# Substitutions in an antibody against an HTH cro/C1-type domain-containing protein

The target is an HTH cro/C1-type domain-containing protein.

Target sequence: MSERLANSLKDERARLNLTQADLATLVGVSRKTINTVENEVFVPSALLALKLAAALGKPVEAVFRVEYG

Starting antibody Fv, with its heavy (H:) and light (L:) chains each numbered sequentially: VH: QVQLVQSGAEVKKPGASVKVSCKASGYTSKFYFMHWVRQAPGQGLEWIGYIESVDGETYYNQKFKNRVTMTRDTSTSTAYMELSRLRSEDTAVYYCAREEVDLYVLFSKEIIWGQGTTLTVSS VL: DIQMTQSPSSLSASVGDRVTITCKASQSVTTPFGSLLNWYQQKPGKAPKLLIYAASSLASGVPSRFSGSGSGTDFTLTISPVQAEDFATYYCQQHLEDPMTFGAGTKLELK

A model of the two together, with the target as the first chain:
């Protein structure tokens, strides 16, 4: 894929001492969903991305970014 | 088309261990979740856990946490489940179930099941 | 853990009937992103087969006589009209929260 949605989810949840399961609960998805977003094998909807960023106390652009190949 | 072929039936005594294999053939995606599910005779389905294919991270039902180990060998497209300290109530058919992940769709539309491996635990 | 309660445990039907099977979760399995609720069909001696995902979406190759509905804690699987090949056991499953849990199953038998 020439472009991808990169993220800082792992680092940001570690900063807050949150597991994938904790973050999943905060935003209302399964832990597997968090795992797939972190590994860039699932591209979240804008709604999910915004909720993730809000749960981490950050603006969305601090958590997610478009990267080119 | 992906097919999952599991290892053959096992007969074990209480206290032993068993290791069941699940080999994928045909299409082999890099990222998947391999679930293990068992079914005791005449009973329903019980989730044991899963392994994530790339990082090898595992998540076990607490009921089995200290007795189950899931691994995979990416070079042979084979997943394994080992259950230790067997008891008679572990007698069941054990299934592997492969959950594919779509890049843009939240829910898995396809889960591929192996044929099952019968484990009998008796003295 | 989220407990899944299916009813009935068994039922008899004739080919051509409409059958409804219910599944109740001990807590909501619905999120703003959908319901994490699957339905499976299992025939004797065979592995389960996915019928319905996201509470109401048909899995690949599943005929439209199967339908799912519900949200929150209450879900239904409907088969209409029942065909000869539909006599099997049906399971609901939640996958919102680990451990993933199944209902006890509903056996659909030929009357």
């Amino acid at each position: 894929m020439s472009e991808r949605l990169a993220n800082s989810l792992k680092d940001e949840r570690a900063r807050l001492n949150l597991t994938q399961a904790d973050l999943a609960t905060l935003v209302g998805v399964s832990r597997k969903t968090i795992n797939t977003v972190e590994n860039e094998v699932f591209v979240p909807s804008a709604l999910l991305a915004l909720k993730l960023a809000a749960a981490l106390g950050k603006p969305v652009e601090a958590v997610f970014r478009v990267e080119y190949g | 088309q992906v097919q999952l072929v599991q290892s053959g039936a096992e007969v074990k005594k209480p206290g032993a261990s068993v290791k069941v294999s699940c080999k994928a053939s045909g299409y082999t995606s890099k990222f998947y979740f391999m679930h293990w599910v068992r079914q005791a005779p005449g009973q329903g389905l019980e989730w044991i856990g899963y392994i994530e294919s790339v990082d090898g991270e595992t998540y076990y039902n607490q009921k089995f946490k200290n007795r189950v180990t899931m691994t995979r060998d990416t070079s042979t497209s084979t997943a394994y489940m080992e259950l230790s300290r067997l008891r008679s109530e572990d007698t069941a058919v054990y299934y592997c179930a492969r959950e594919e992940v779509d890049l843009y769709v939240l829910f898995s539309k396809e889960i591929i099941w192996g044929q099952g491996t019968t484990l009998t635990v008796s003295s | 853990d989220i407990q899944m309660t299916q009813s009935p445990s068994s039922l008899s039907a004739s080919v051509g009937d409409r059958v409804t099977i219910t599944c109740k979760a001990s807590q909501s399995v619905t999120t703003p992103f959908g319901s994490l609720l699957n339905w499976y069909q299992q025939k004797p001696g065979k592995a389960p087969k996915l019928l319905i995902y996201a509470a109401s979406s048909l899995a690949s190759g599943v005929p439209s006589r199967f339908s799912g509905s519900g949200s929150g804690t209450d879900f239904t699987l409907t088969i209409s009209p029942v065909q000869a090949e539909d006599f099997a056991t049906y399971y609901c499953q939640q996958h919102l929260e680990d451990p993933m849990t199944f209902g006890a199953g509903t056996k659909l038998e030929l009357k």

All structures and effects on binding described here are computational predictions, not measurements.

## Trial 1: H:E52→F + H:L103→P

With H:E52→F + H:L103→P, predicted binding is greatly improved over the starting design. In CDR-H2, H:E52 only grazes N35 (target residues carry no prefix), whereas phenylalanine lies against N35, T36, N39 and V41. Nearby, N39 trades its contact with H:F31 for packing with H:V54 and a hydrogen bond to H:D55.

In CDR-H3, proline gives up the leucine's packing against V41 and V43 but keeps the backbone-to-backbone hydrogen bond with V43. The aromatic ring probably covers the uncharged patch better than glutamate, and proline may stiffen its loop, but their contributions cannot be separated. This variant becomes the working design.

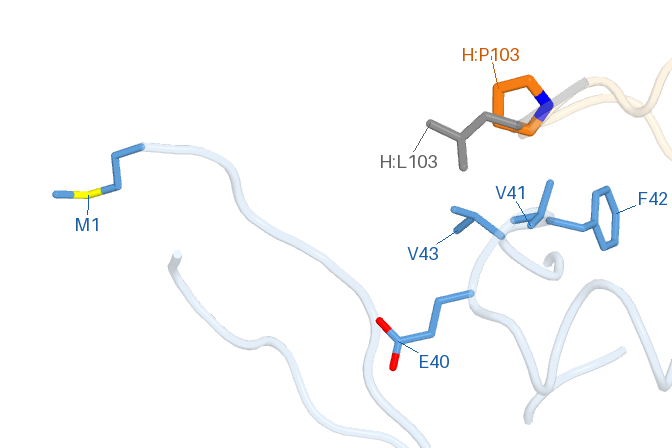
H:L103→P is shown near V41, F42 and V43, with the old side chain gray, the new one orange and target residues blue. The close-ups each come from a single predicted structure, whose polar contacts are dashed; the text counts only contacts that most of the models share.

## Trial 2: H:E57→D

Predicted affinity increases with H:E57→D. The CDR-H2 glutamate makes only marginal contact with N35, while aspartate forms a salt bridge with R31. The charge is the same, so the gain likely comes from where the shorter side chain places its carboxylate. Although H:F52 loses its packing against N35, the substitution joins the working design.

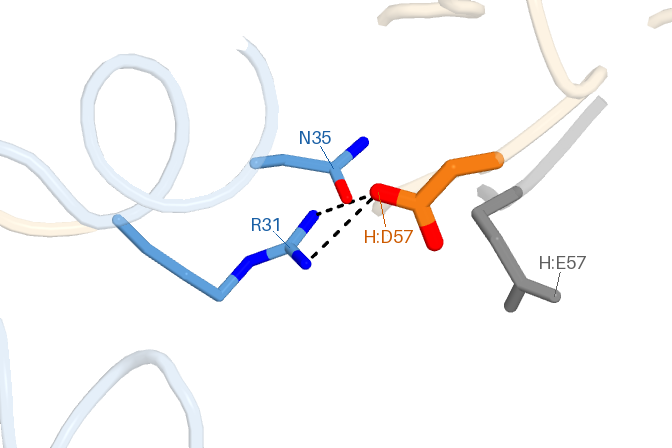
H:E57→D is shown with target residues R31 and N35.

## Trial 3: L:P32→D + L:F33→V

The pair L:P32→D + L:F33→V comes out far behind in the prediction. Aspartate forms a salt bridge with K51, which the proline hardly reaches, and the heavy chain gains contacts from H:F52 to N35 and from H:Y59 to R31. However, L:F33 in CDR-L1 spans V29 and the helical residues L47, L48 and K51, whereas valine reaches only V29. Uncovering this largely hydrophobic patch probably costs more than the salt bridge returns, though losing the rigid proline may also matter. Neither substitution is kept.

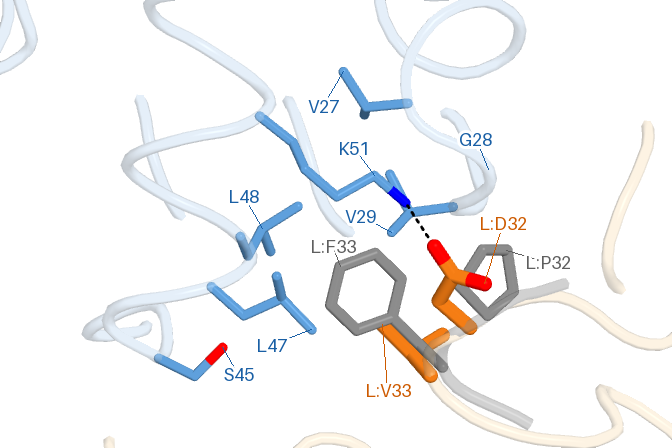
L:P32→D + L:F33→V is shown with V29, L47, L48 and K51.

## Trial 4: L:M100→E

L:M100→E is predicted to improve binding. Methionine in CDR-L3 simply rests against K32, while glutamate, of similar length, forms a salt bridge with it. K32 already pairs with H:E99, so this lysine appears to favor an acidic partner from each chain. The glutamate is carried forward.

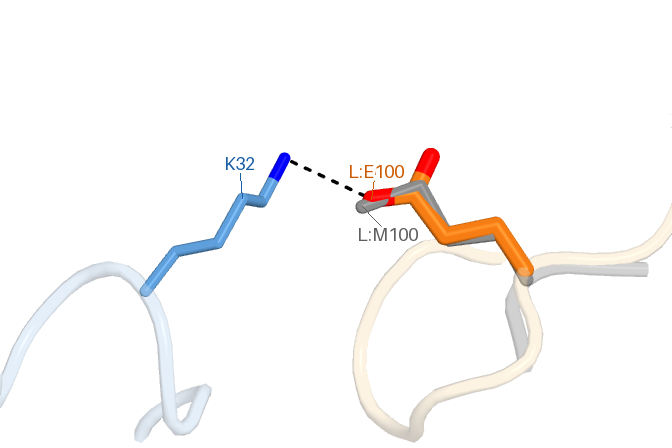
L:M100→E is shown beside target residue K32.

## Trial 5: L:L36→F

L:L36→F comes out ahead in the prediction. The CDR-L1 leucine just brushes S30, but phenylalanine packs against V29. The larger ring plausibly closes a gap, adding nonpolar contact with a target loop residue that L:F33 also touches. The working design takes on this substitution.

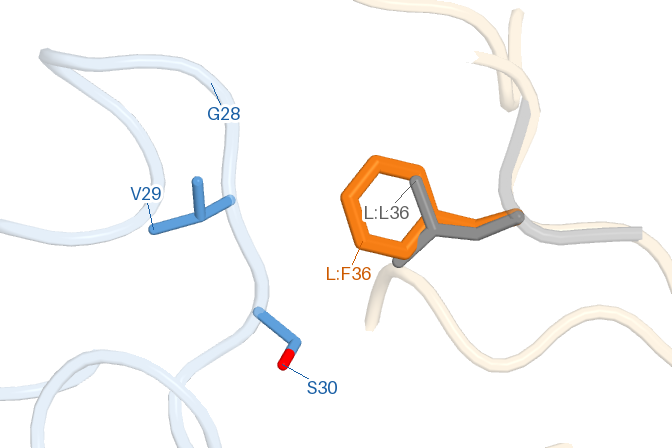
L:L36→F is shown with G28, V29 and S30.

## Trial 6: L:T31→H

Predicted binding is reduced by L:T31→H. Both side chains sit against G28, but only threonine makes a hydrogen bond to its backbone. Glycine leaves the main chain accessible, and a short hydroxyl-bearing residue seems better placed to engage it than an imidazole ring. L:T31 stays in CDR-L1.

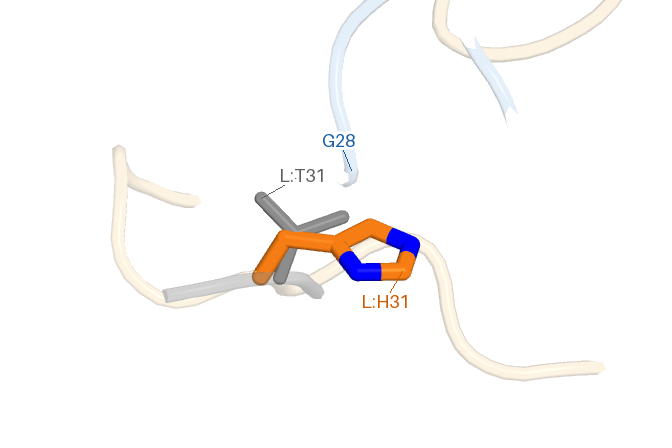
L:T31→H is shown next to G28.

## Trial 7: H:V105→E

H:V105→E leaves predicted binding essentially unchanged. Valine and glutamate alike only skim F42, suggesting that this CDR-H3 side chain is too peripheral for the added charge to matter. The working design keeps valine.

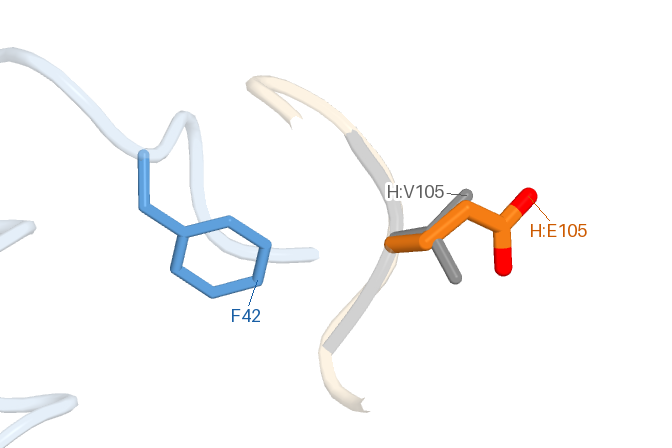
H:V105→E is shown with target residue F42.

## Trial 8: H:V101→Y

Predicted affinity decreases sharply with H:V101→Y. The CDR-H3 valine fits against T36 and V41. The tyrosine variant cannot be placed reliably on the target, so its contacts are unknown. A reasonable inference is that the space suits a compact side chain and cannot take a large ring. Valine is retained.

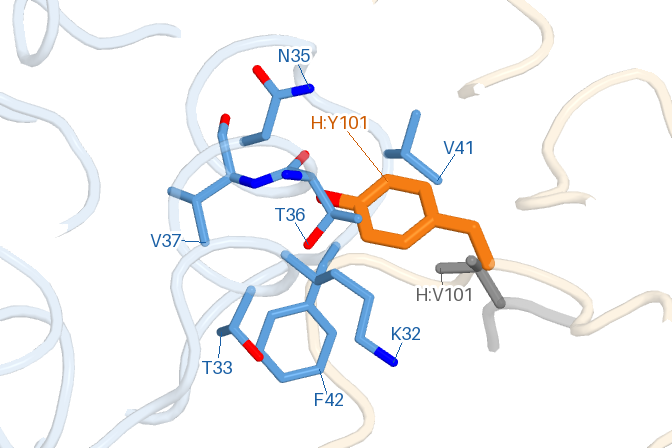
H:V101→Y is shown near T33, T36, V41 and F42, with the variant laid onto the working design's pose.

## Trial 9: L:F33→W

With L:F33→W, predicted binding is about the same. Tryptophan preserves the packing against V29, L47, L48 and K51, adds contact with G28 and hydrogen-bonds to the V27 backbone. These additions bring no clear benefit. Taken with trial 3, this suggests that covering the hydrophobic patch is what matters, and that either ring suffices. Phenylalanine remains.

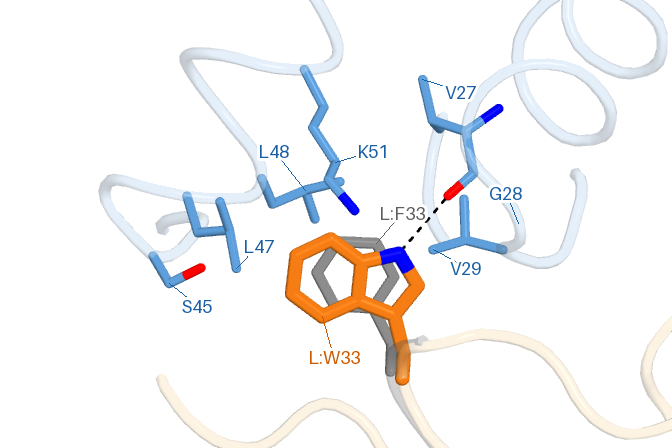
L:F33→W is shown with V27, G28, V29, L47, L48 and K51.

## Trial 10: H:F31→Y

H:F31→Y comes out level in the prediction. Either ring at this CDR-H1 position leans on V41, and the added hydroxyl finds no evident partner on the target. The substitution is not adopted.

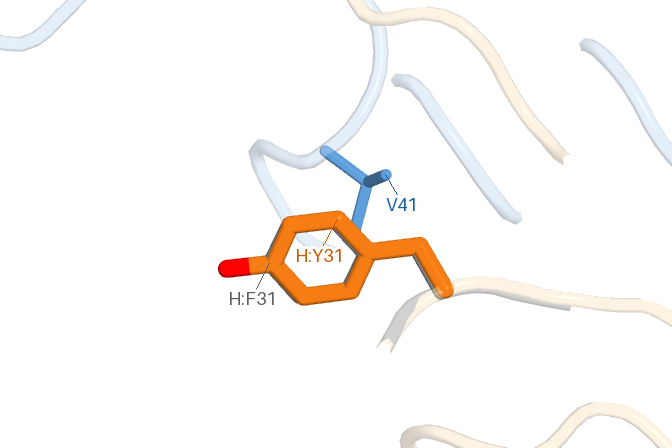
H:F31→Y is shown beside V41.

## Trial 11: H:F52→L + H:L106→Y

Together, H:F52→L + H:L106→Y are predicted to impair binding severely. H:F52 packs against T36 and N39, whereas leucine makes only glancing contact with N35 and N39. In CDR-H3, H:Y106 keeps the contacts with T33 and F42, reaches L48 and hydrogen-bonds to S45.

Elsewhere, N35 switches its hydrogen bond from H:D55 to H:D57, L:F36 gains contact with S30, and L:D98 loses its salbridge-forming contact with R31. The lost aromatic packing and charge pairing could explain the result, but the bulky tyrosine may itself shift the interface. Both substitutions are set aside.

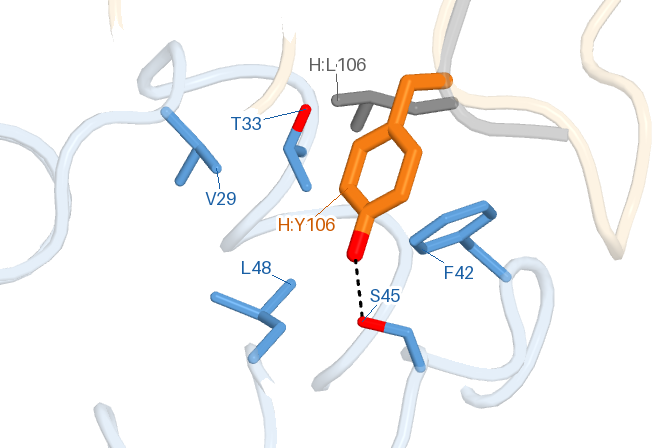
H:L106→Y is shown with T33, F42, S45 and L48.

## Trial 12: L:H95→F

Predicted affinity holds steady with L:H95→F. The CDR-L3 histidine lies just within reach of S30 and K32, and phenylalanine just within reach of S30. Neither engages the target closely, which probably explains the tolerance. Histidine stays.

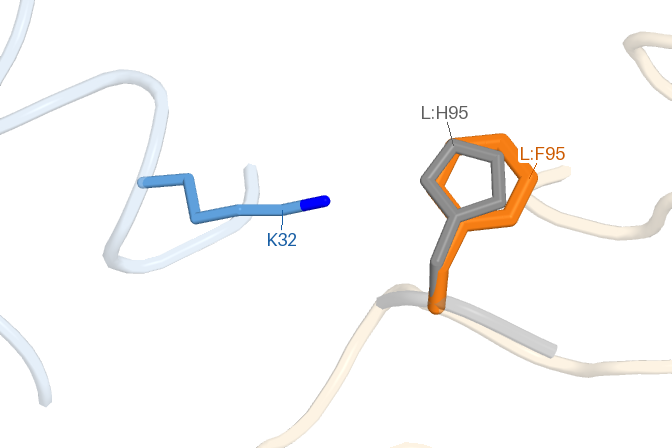
L:H95→F is shown near K32.

## Trial 13: H:F31→M + L:H95→Y

H:F31→M + L:H95→Y makes no clear difference to predicted binding. Methionine maintains the packing against V41, which H:V54 now also contacts, while L:Y95 only grazes S30. The result is consistent with the tolerance of both positions in trials 10 and 12. The working design is unaltered.

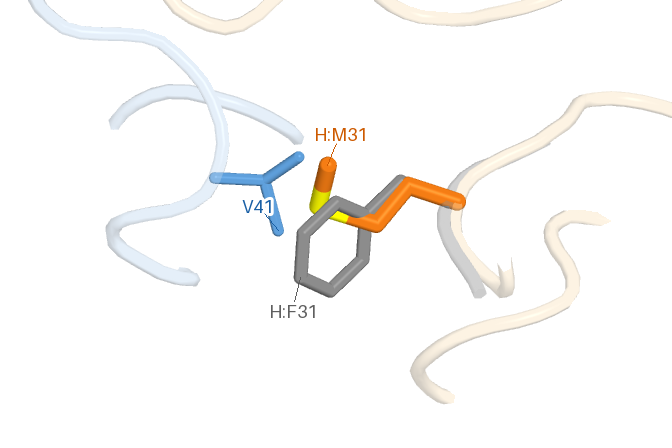
H:F31→M is shown with target residue V41.

## Trial 14: L:L96→V

Predicted binding is effectively unchanged by L:L96→V. Leucine in CDR-L3 packs against V29, while the shorter valine scarcely reaches V29 and S30. This contact seems dispensable, perhaps because L:F33 and L:F36 also cover V29. Leucine is kept.

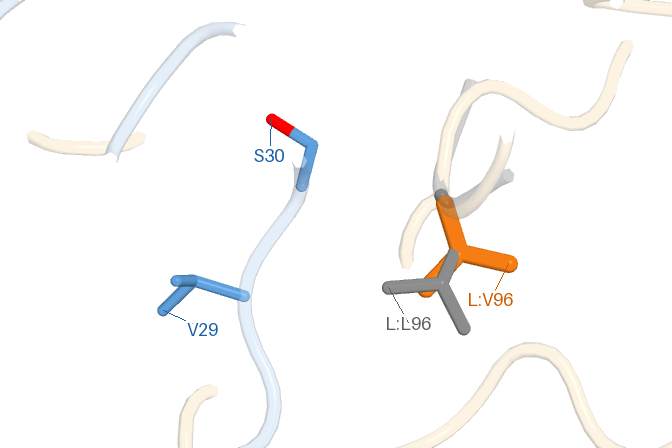
L:L96→V is shown with V29 and S30.

## Trial 15: H:L106→M

H:L106→M finishes about even with the working design in the prediction. Leucine contacts T33 and F42, and methionine contacts V29 and F42. The flexible side chain apparently exchanges one packing contact for another of similar value. The substitution is not carried forward.

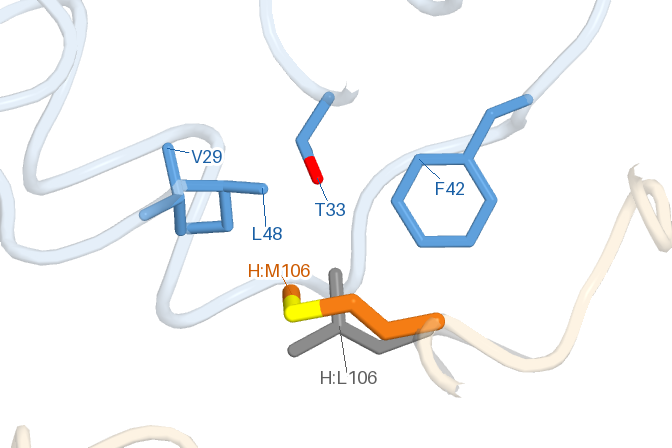
H:L106→M is shown with V29, T33, F42 and L48.

## Trial 16: L:D98→E

L:D98→E has little effect on predicted affinity. Glutamate preserves the salt bridge from CDR-L3 to R31 and also packs against that arginine. In contrast to H:57, this position appears to accept an acid of either length. Aspartate remains.

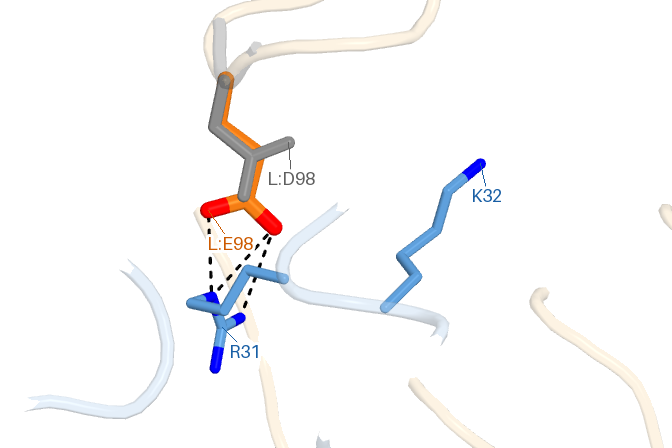
L:D98→E is shown with R31 and K32.

## Trial 17: H:V54→L + L:D98→Y

Predicted affinity decreases with H:V54→L + L:D98→Y. Leucine contacts N39 as valine does, but H:F52 and H:D55 lose their packing there. Tyrosine lies against R31 and K32 at the expense of the salt bridge to R31. New contacts from H:Y59 to R31 and from L:P32 to K51 do not compensate. The missing charge, crowding around N39 or both may be responsible, and neither substitution is kept.

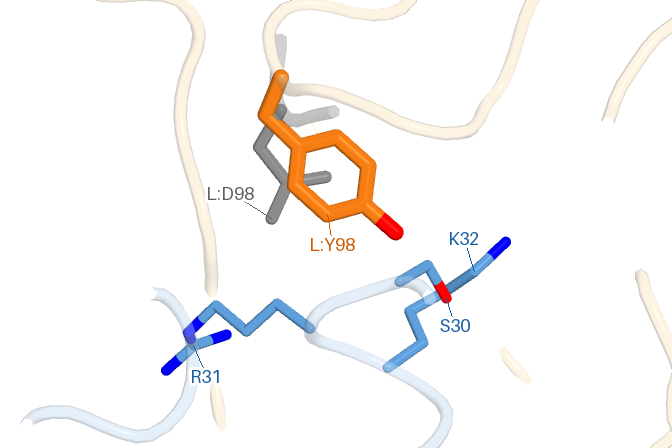
L:D98→Y is shown with S30, R31 and K32.

## The final design

The best design of the series carries H:E52→F + H:E57→D + H:L103→P + L:L36→F + L:M100→E. Its predicted binding is greatly improved over the start, and its interface is modelled with confidence.

Final sequence: VH: QVQLVQSGAEVKKPGASVKVSCKASGYTSKFYFMHWVRQAPGQGLEWIGYIFSVDGDTYYNQKFKNRVTMTRDTSTSTAYMELSRLRSEDTAVYYCAREEVDPYVLFSKEIIWGQGTTLTVSS VL: DIQMTQSPSSLSASVGDRVTITCKASQSVTTPFGSFLNWYQQKPGKAPKLLIYAASSLASGVPSRFSGSGSGTDFTLTISPVQAEDFATYYCQQHLEDPETFGAGTKLELK

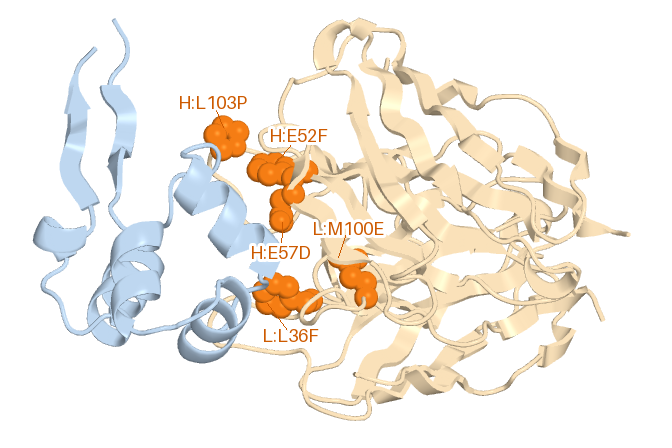
The whole final complex is shown with the target pale blue, the binder pale orange and the side chains that differ from the start as orange spheres.

## What this target wants from a binder

The predictions favor acidic side chains around the target's helical R31 and K32. H:D57 and an acid at L:98 pair with R31, while H:E99 and L:E100 pair with K32. H:Y50 and H:F33 also contact this helix, though neither is varied here.

They also favor aromatic cover on two surfaces: H:F52 against T36 and N39, and L:F36 with phenylalanine or tryptophan at L:33 over the patch formed by V29, L47, L48 and K51. A compact H:V101 suits the space by T36 and V41, while L:T31 and the main chain of H:P103 hydrogen-bond to the target's backbone at G28 and V43, respectively.

The predictions argue against tyrosine at H:101 and histidine at L:31. Paired substitutions suggest, less firmly, avoiding smaller side chains at H:52 or L:33 and loss of the charge at L:98. H:31, H:105, L:95 and L:96 tolerate the replacements tried, as H:106 does methionine, but none offers a predicted gain.